Side-chain substitutions in a minibinder designed against an acyltransferase

The target was an acyltransferase from Gammaproteobacteria incertae sedis.

Target sequence: MSEPFLDGLTLGEGGEDIELQSSEQNRVAATQMVSQARRTLHIFSHDIEPQIYDNDEFVSAVKELVIYSRFTTVQILFRDPTYAIKHGHRLVDLFRRLSSSIELREIHSDFHTLNEAFLVVDGRGVIHRQLASRYEGTANFNAPMRGRELIHTFTQVWEKSQPHPELRRLHL

Starting binder: MKLPKLYTNLLLALDYDEIDIVFKILDYLDDNINDAEAAFEYFLKDALEKYGKDEEYYRNIYNKYKPYFDEYMELVKEEQ

Modelled complex:
């Protein structure tokens, strides 16, 4: 049973925390949640966690979100660009091609003490890890209170953060 | 980019139990970007059939967040 632990979960319904233990569980949860996204995706990350986000399934879910409607927004914060610069990253490749809907910024140094990682969909779907270097965390498909707290944190960081020169939009 | 900021401000302002309704209204606005009042009336007709609240409830939500809907309509028209 390839995805039984998230079977039947709907964004905006329920409200139970689901424990995540592995990169695979994080990848499945993120993909499942974003596949139900309607308008917004916020990703607060260390290195745009390759084992969670650098795959066809997750990137396709983000692509479908932004292609279906040009009134969607995806904002991605990262601390460490090393993996993406050295090896490439499929989500960064998507950002470079879909410049009006996806934005990527390097976390401002004032916020380098924030060690968590999280993803928020439509202000309600939340995946949260206390430590970005670990995969233990929670997924909740209806946590609007937590989602607002995380979006508030995200926005404070975003407003002081800037694009990275080597992970910027492609221009010709 | 004004749209991401509009969504942030809206998400920070919404009452938690109104998020789904507001997003549904935005979907109807997308289908009629030149006439927000008509779009809301289409939403309202569907909402009265499908959801368990009355007309006053939905009109109060629309009016409560109308500044955000109006700014949304201006932004999406400018990007046409």
């Amino acid at each position: 049973m390839s995805e039984p632990f998230l079977d039947g979960l709907t964004l905006g319904e329920g409200g139970e925390d689901i424990e995540l233990q592995s990169s695979e569980q994080n990848r499945v949860a993120a993909t499942q949640m974003v596949s139900q996204a309607r308008r917004t995706l916020h990703i607060f990350s260390h290195d745009i966690e390759p084992q969670i986000y650098d795959n066809d399934e997750f990137v396709s879910a983000v692509k479908e979100l932004v292609i279906y409607s040009r009134f969607t927004t995806v904002q991605i914060l990262f601390r460490d660009p090393t993996y993406a610069i050295k090896h490439g990253h499929r989500l960064v490749d998507l950002f470079r091609r879909l410049s009006s809907s996806i934005e990527l910024r390097e976390i401002h140094s004032d916020f380098h003490t924030l060690n968590e990682a999280f993803l928020v969909v439509d202000g309600r779907g939340v995946i949260h890890r206390q430590l970005a270097s670990r995969y233990e965390g929670t997924a909740n498909f209806n946590a609007p209170m937590r989602g607002r707290e995380l979006i508030h944190t995200f926005t404070q960081v975003w407003e002081k953060s800037q694009p990275h020169p080597e992970l910027r939009r492609l221009h010709l | 980019m004004k749209l991401p900021k509009l969504y942030t401000n809206l998400l920070l302002a919404l009452d938690y139990d109104e998020i789904d309704i507001v997003f549904k209204i935005l979907d109807y606005l997308d289908d009629n970007i030149n006439d927000a009042e008509a779009a809301f009336e289409y939403f309202l007709k569907d909402a009265l059939e499908k959801y368990g609240k009355d007309e006053e409830y939905y009109r109060n939500i629309y009016n409560k967040y109308k500044p955000y809907f109006d700014e949304y309509m201006e932004l999406v028209k400018e990007e046409q």

No binding was measured; all structures and outcomes were computed predictions.

The D20Q+V76A variant was predicted to bind far less tightly than the starting design, the initial reference. Binder Asp20 had formed a salt bridge with target Arg124, and binder Val76 had rested against target Phe71. No reliable complex emerged, but removing the charge or shrinking the nonpolar side chain could each have contributed.

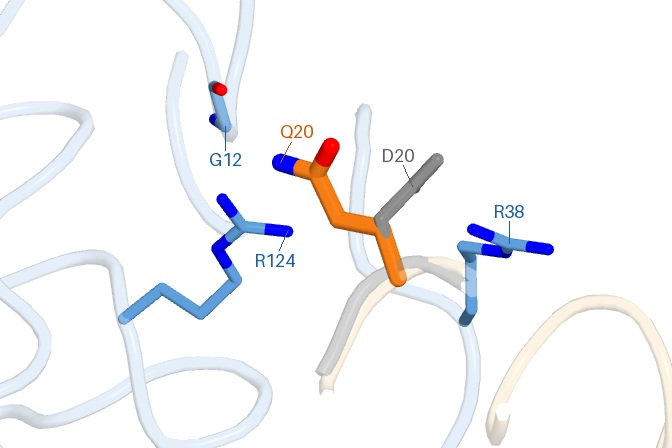
D20Q overlaid on the reference pose near target Arg38 and Arg124, with the old side chain gray, the new one orange and target residues blue. Each close-up shows one of several predicted models, with close polar atoms joined by dashes; a bond that most other predictions lack is treated as absent in the text.

L12A+K24R was flagged for a large drop in predicted affinity. Binder Leu12, in helix 1, had packed against target Ile151 and His152, whereas Lys24 had no stable partner. This made the shortened leucine the likelier cause, although the variant's placement was uncertain.

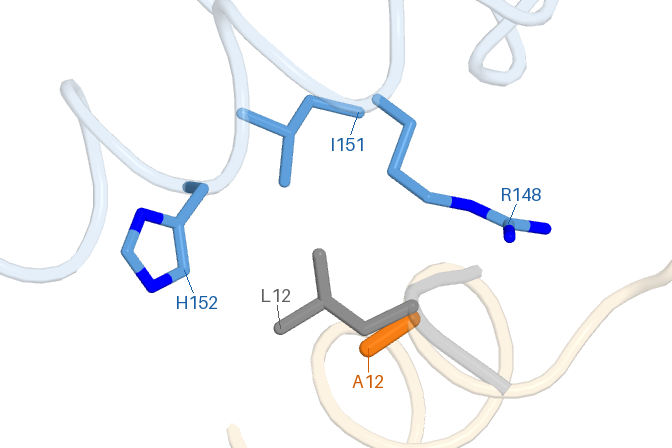
L12A overlaid on the reference pose near target Ile151 and His152.

P4L+L12N+L26D, assessed against the target, showed a large computed loss in affinity and no dependable binding geometry. It replaced the proline beside target Thr73 and put polar groups where the binder's leucines had met target Ile151, His152 and Arg39. Even an aspartate near that arginine did not rescue the combination.

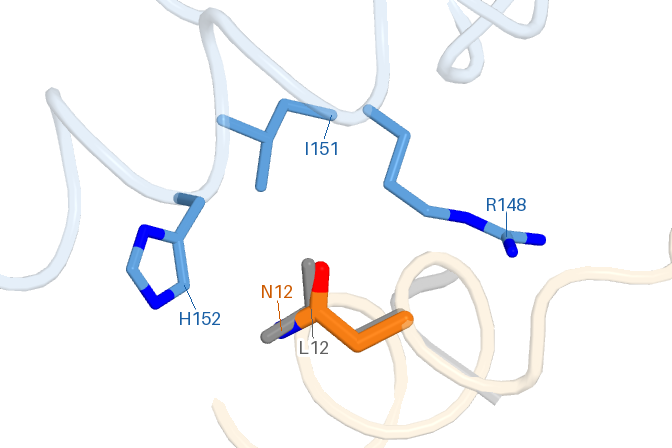
L12N overlaid on the reference pose near target Ile151 and His152.

L3S+A13Q+L26Q behaved in the model as a severely compromised binder, again without a trustworthy pose. Binder Leu3 had covered target Phe71 and Thr73, and Leu26 had lain against target Arg39, while Ala13 only grazed target Arg148. Losing the leucines' nonpolar surface was a plausible explanation.

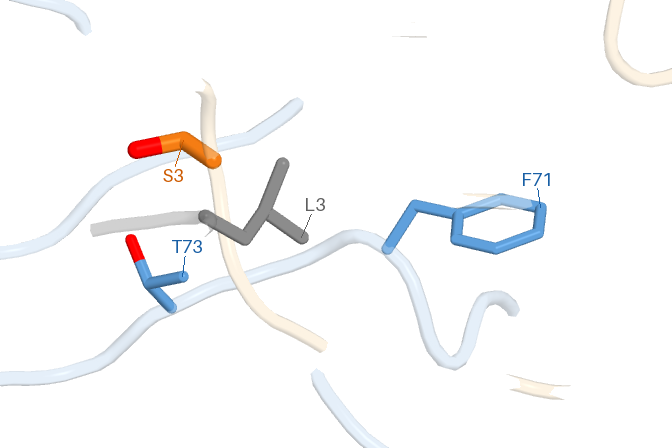
L3S overlaid on the reference pose near target Phe71 and Thr73.

With P4A+T8N+D30E applied, predicted binding went up, and this variant became the reference. Binder Asn8 exchanged threonine's packing on target Thr155 for hydrogen bonds to target His42 and Gln75, a pairing suited to its amide. Ala4 kept the contact with target Thr73 and added Gln75, while Glu30 preserved the salt bridge to target Arg39. The helix 1 substitutions probably mattered most, though neither was tested alone.

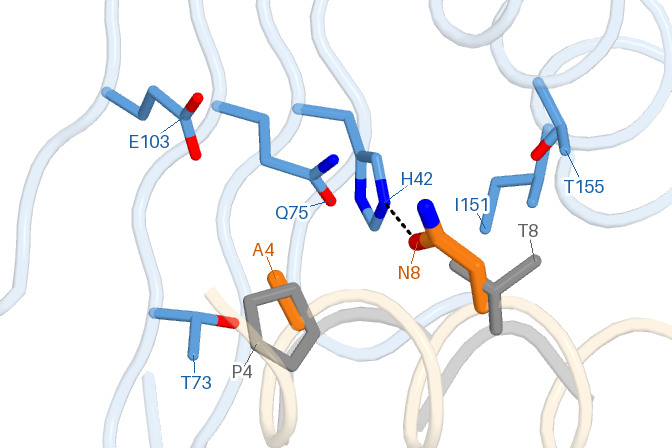
T8N and P4A with target His42, Thr73, Gln75 and Thr155.

The M1S+E30D variant was expected to bind more tightly than the reference, and replaced it. Binder Met1 had lain against target Thr73, Ser100 and Ser101; Ser1 instead made a backbone hydrogen bond with target Glu103. The restored Asp30 had the same partners as glutamate, suggesting that the benefit arose at the amino terminus.

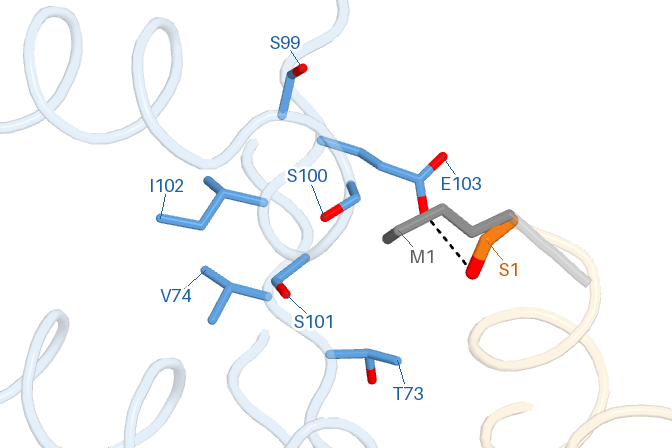
M1S with target Thr73, Ser100, Ser101 and Glu103.

For K5N+L14Q+Y72L, the affinity prediction pointed down. In helix 4, binder Leu72 still met target Phe71 but lacked tyrosine's hydroxyl for bonding to target Arg39, and binder Tyr7 also lost its bond to that arginine. Gln14 gave up a backbone hydrogen bond with target Arg148, and Asn5 a marginal contact with target Glu159. New packing elsewhere apparently failed to compensate.

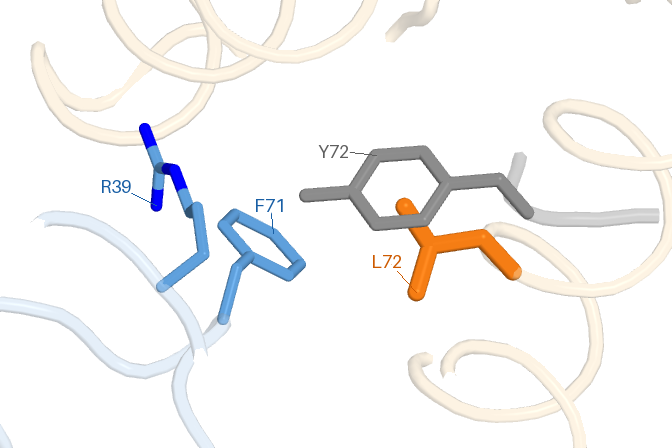
Y72L with target Arg39 and Phe71.

L12A+L26A gave a large loss in modelled affinity. Binder Ala12 made a backbone hydrogen bond with target Arg148 but no longer packed against Ile151 and His152, and Ala26 scarcely reached target Arg39. Methyl groups seemed too short to replace the leucines, although their separate contributions remained unresolved.

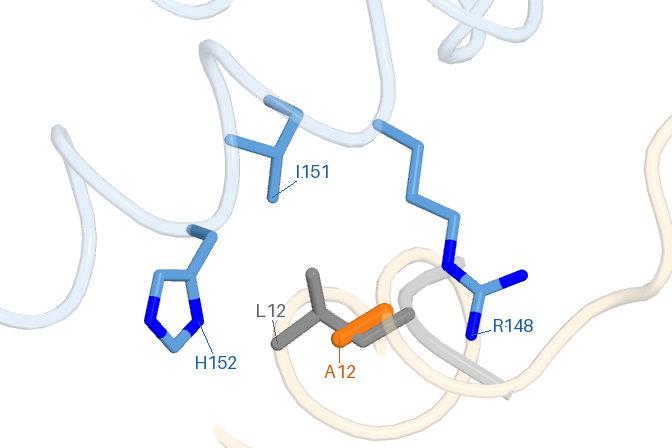
L12A with target Arg148, Ile151 and His152.

A13V+Y16G behaved as an improved binder in the prediction and was carried forward. Binder Gly16, in helix 2, surrendered tyrosine's packing against target Pro144, Met145 and Arg148, while Val13 remained peripheral. Binder Leu11 gained contact with target Thr40, but it had also done so in poorer variants, so the contacts did not explain the improvement.

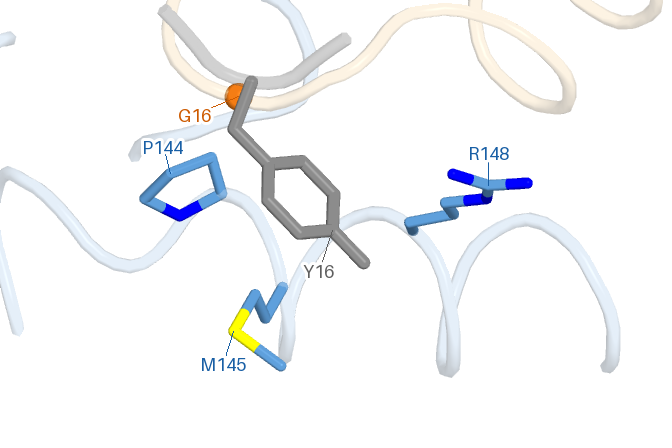
Y16G with target Pro144, Met145 and Arg148.

When S1N+Y7L+E79M was applied, computed binding stayed about level, and the reference was retained. Binder Leu7 touched only target Thr40, losing tyrosine's hydrogen bonds to target Arg39 and the Phe71 backbone. Asn1 no longer hydrogen-bonded to target Glu103. Met79, however, gained packing against target Arg70 and Phe71 and a backbone bond with Arg70, which may have offset these losses.

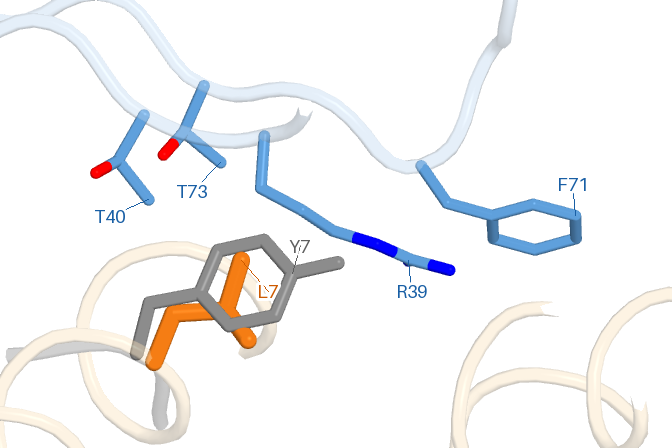
Y7L with target Arg39, Thr40, Phe71 and Thr73.

The S1E+F23M+E79D variant was predicted to bind less tightly than the reference. Binder Glu1 formed a salt bridge with target Arg105 but brought its negative charge close to target Glu103. Met23 kept phenylalanine's partners, target Arg39 and Asp122, and Asp79 added a backbone bond with target Arg70. Repulsion at the terminus or loss of the flat aromatic ring could have outweighed the additions.

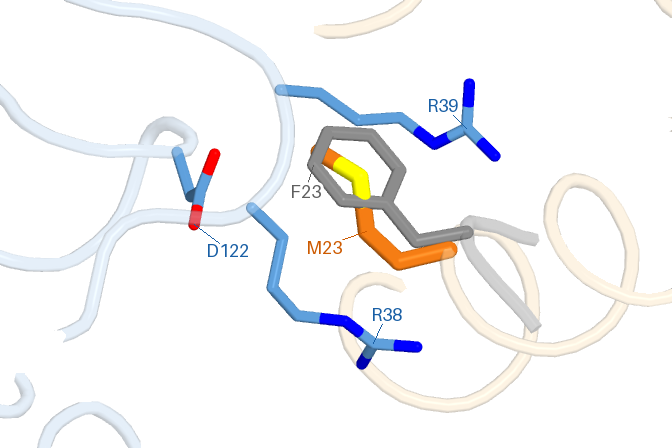
F23M with target Arg38, Arg39 and Asp122.

Y7N+F23W+D30M registered a steep fall in predicted affinity. Target Arg39 lost both its hydrogen bond from binder Tyr7 and its salt bridge with binder Asp30. Asn7 bonded to target Thr73, Trp23 to the target Asp122 backbone, and Met30 lay against target Arg70 and Phe71, but the binder's amino-terminal contacts loosened. Since Tyr7 had been replaced before without net cost, the missing charge or bulkier ring may have mattered more.

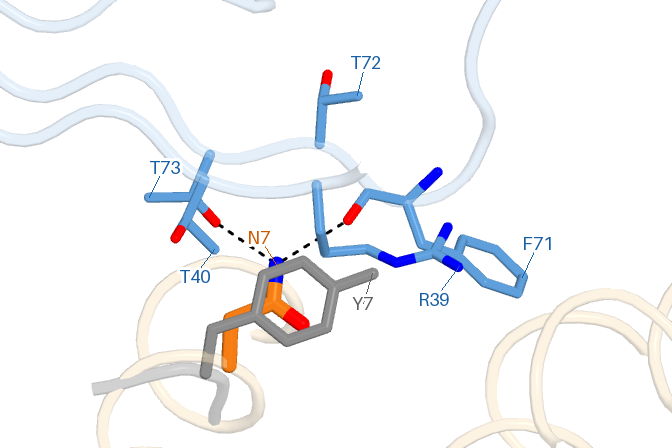
Y7N with target Arg39, Thr40, Phe71 and Thr73.

I21T+K24N+E79M produced a computed gain in affinity and became the reference. Binder Asn24 hydrogen-bonded to target Arg38, which the like-charged lysine had only brushed. Met79 packed against target Phe71, a suitable partner for its flexible nonpolar chain, while position 21 stayed off the interface. Binder Phe23 also reached target Arg38, though Leu11 left target Ile151. No single substitution could be credited.

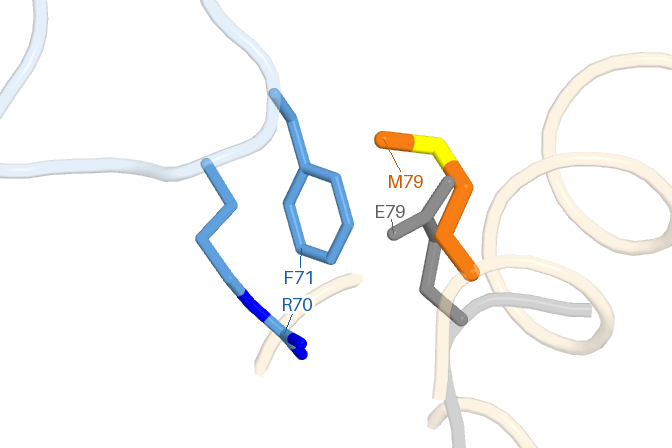
E79M with target Arg70 and Phe71.

A4L+L26R was modelled as a much weaker binder, with no credible pose. Leucine may have crowded the space that binder Ala4 occupied against target Thr73 and Gln75, while Arg26 would have placed a positive charge beside target Arg39.

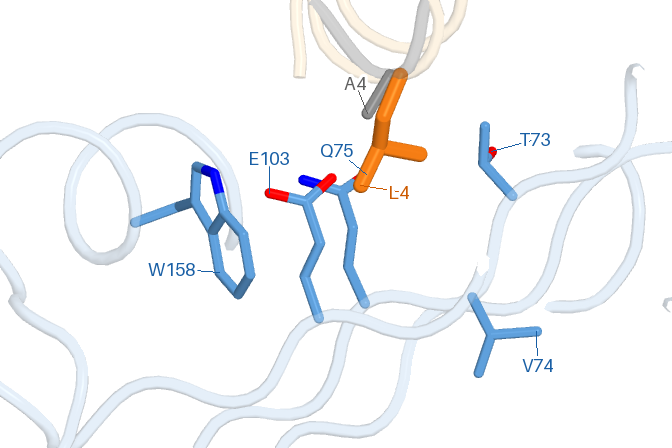
A4L overlaid on the reference pose near target Thr73, Gln75 and Glu103.

Introducing A4Q+F23K sent predicted binding sharply down and left the complex poorly defined. Glutamine again enlarged binder position 4, and lysine replaced the ring lying against target Arg38, Arg39 and Asp122. Crowding and repulsion from the arginines were both possible causes.

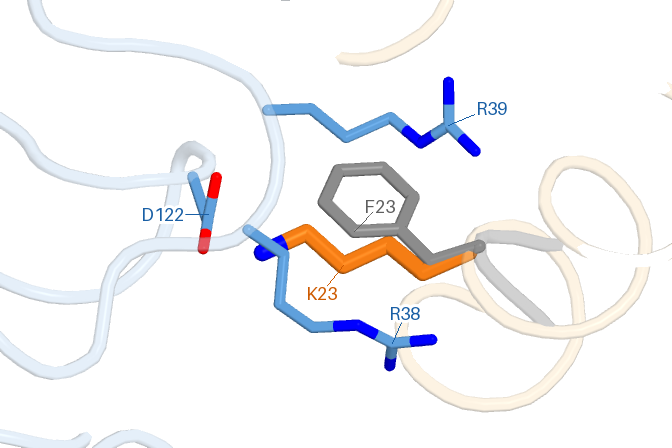
F23K overlaid on the reference pose near target Arg38, Arg39 and Asp122.

The best design therefore carried M1S+P4A+T8N+A13V+Y16G+I21T+K24N+E79M. Its modelled interface was confident, and it was predicted to bind far better than the starting design.

Final binder: SKLAKLYNNLLLVLDGDEIDTVFNILDYLDDNINDAEAAFEYFLKDALEKYGKDEEYYRNIYNKYKPYFDEYMELVKEMQ

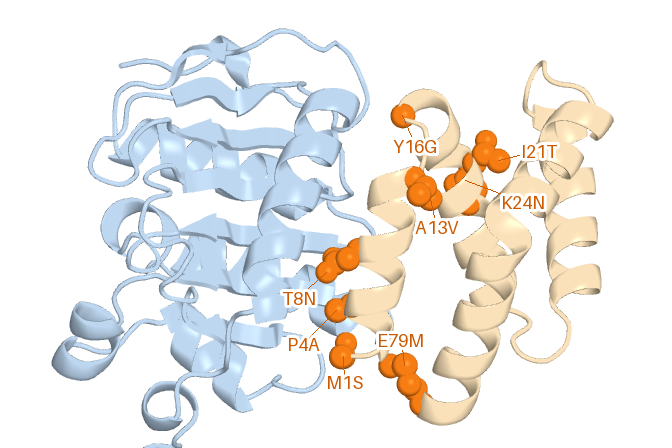
The final complex, with the target pale blue, the binder pale orange and side chains that differ from the start as orange spheres.

Because substitutions came in groups, the preferences at individual positions remained inferences. Around target Arg38, Arg39 and Arg124, the predictions favored acidic binder residues at 20, 27 and 30, hydrogen bonding from Asn24 and Tyr72, and packing from Phe23 and Leu26. Target Phe71 was best served by nonpolar binder residues such as Leu3, Val76 and Met79, and target Ile151 and His152 by Leu12. Along the target's strands, the favored binder residues were Ser1 at Glu103, a small Ala4 at Thr73 and Asn8 at His42 and Gln75. Tyr16 proved dispensable, and Tyr7 was replaced without net loss only alongside new contacts elsewhere. The predictions argued against replacing binder Leu12 or Leu26, enlarging position 4, placing an acid beside target Glu103, or bringing positive charge to the target's arginines.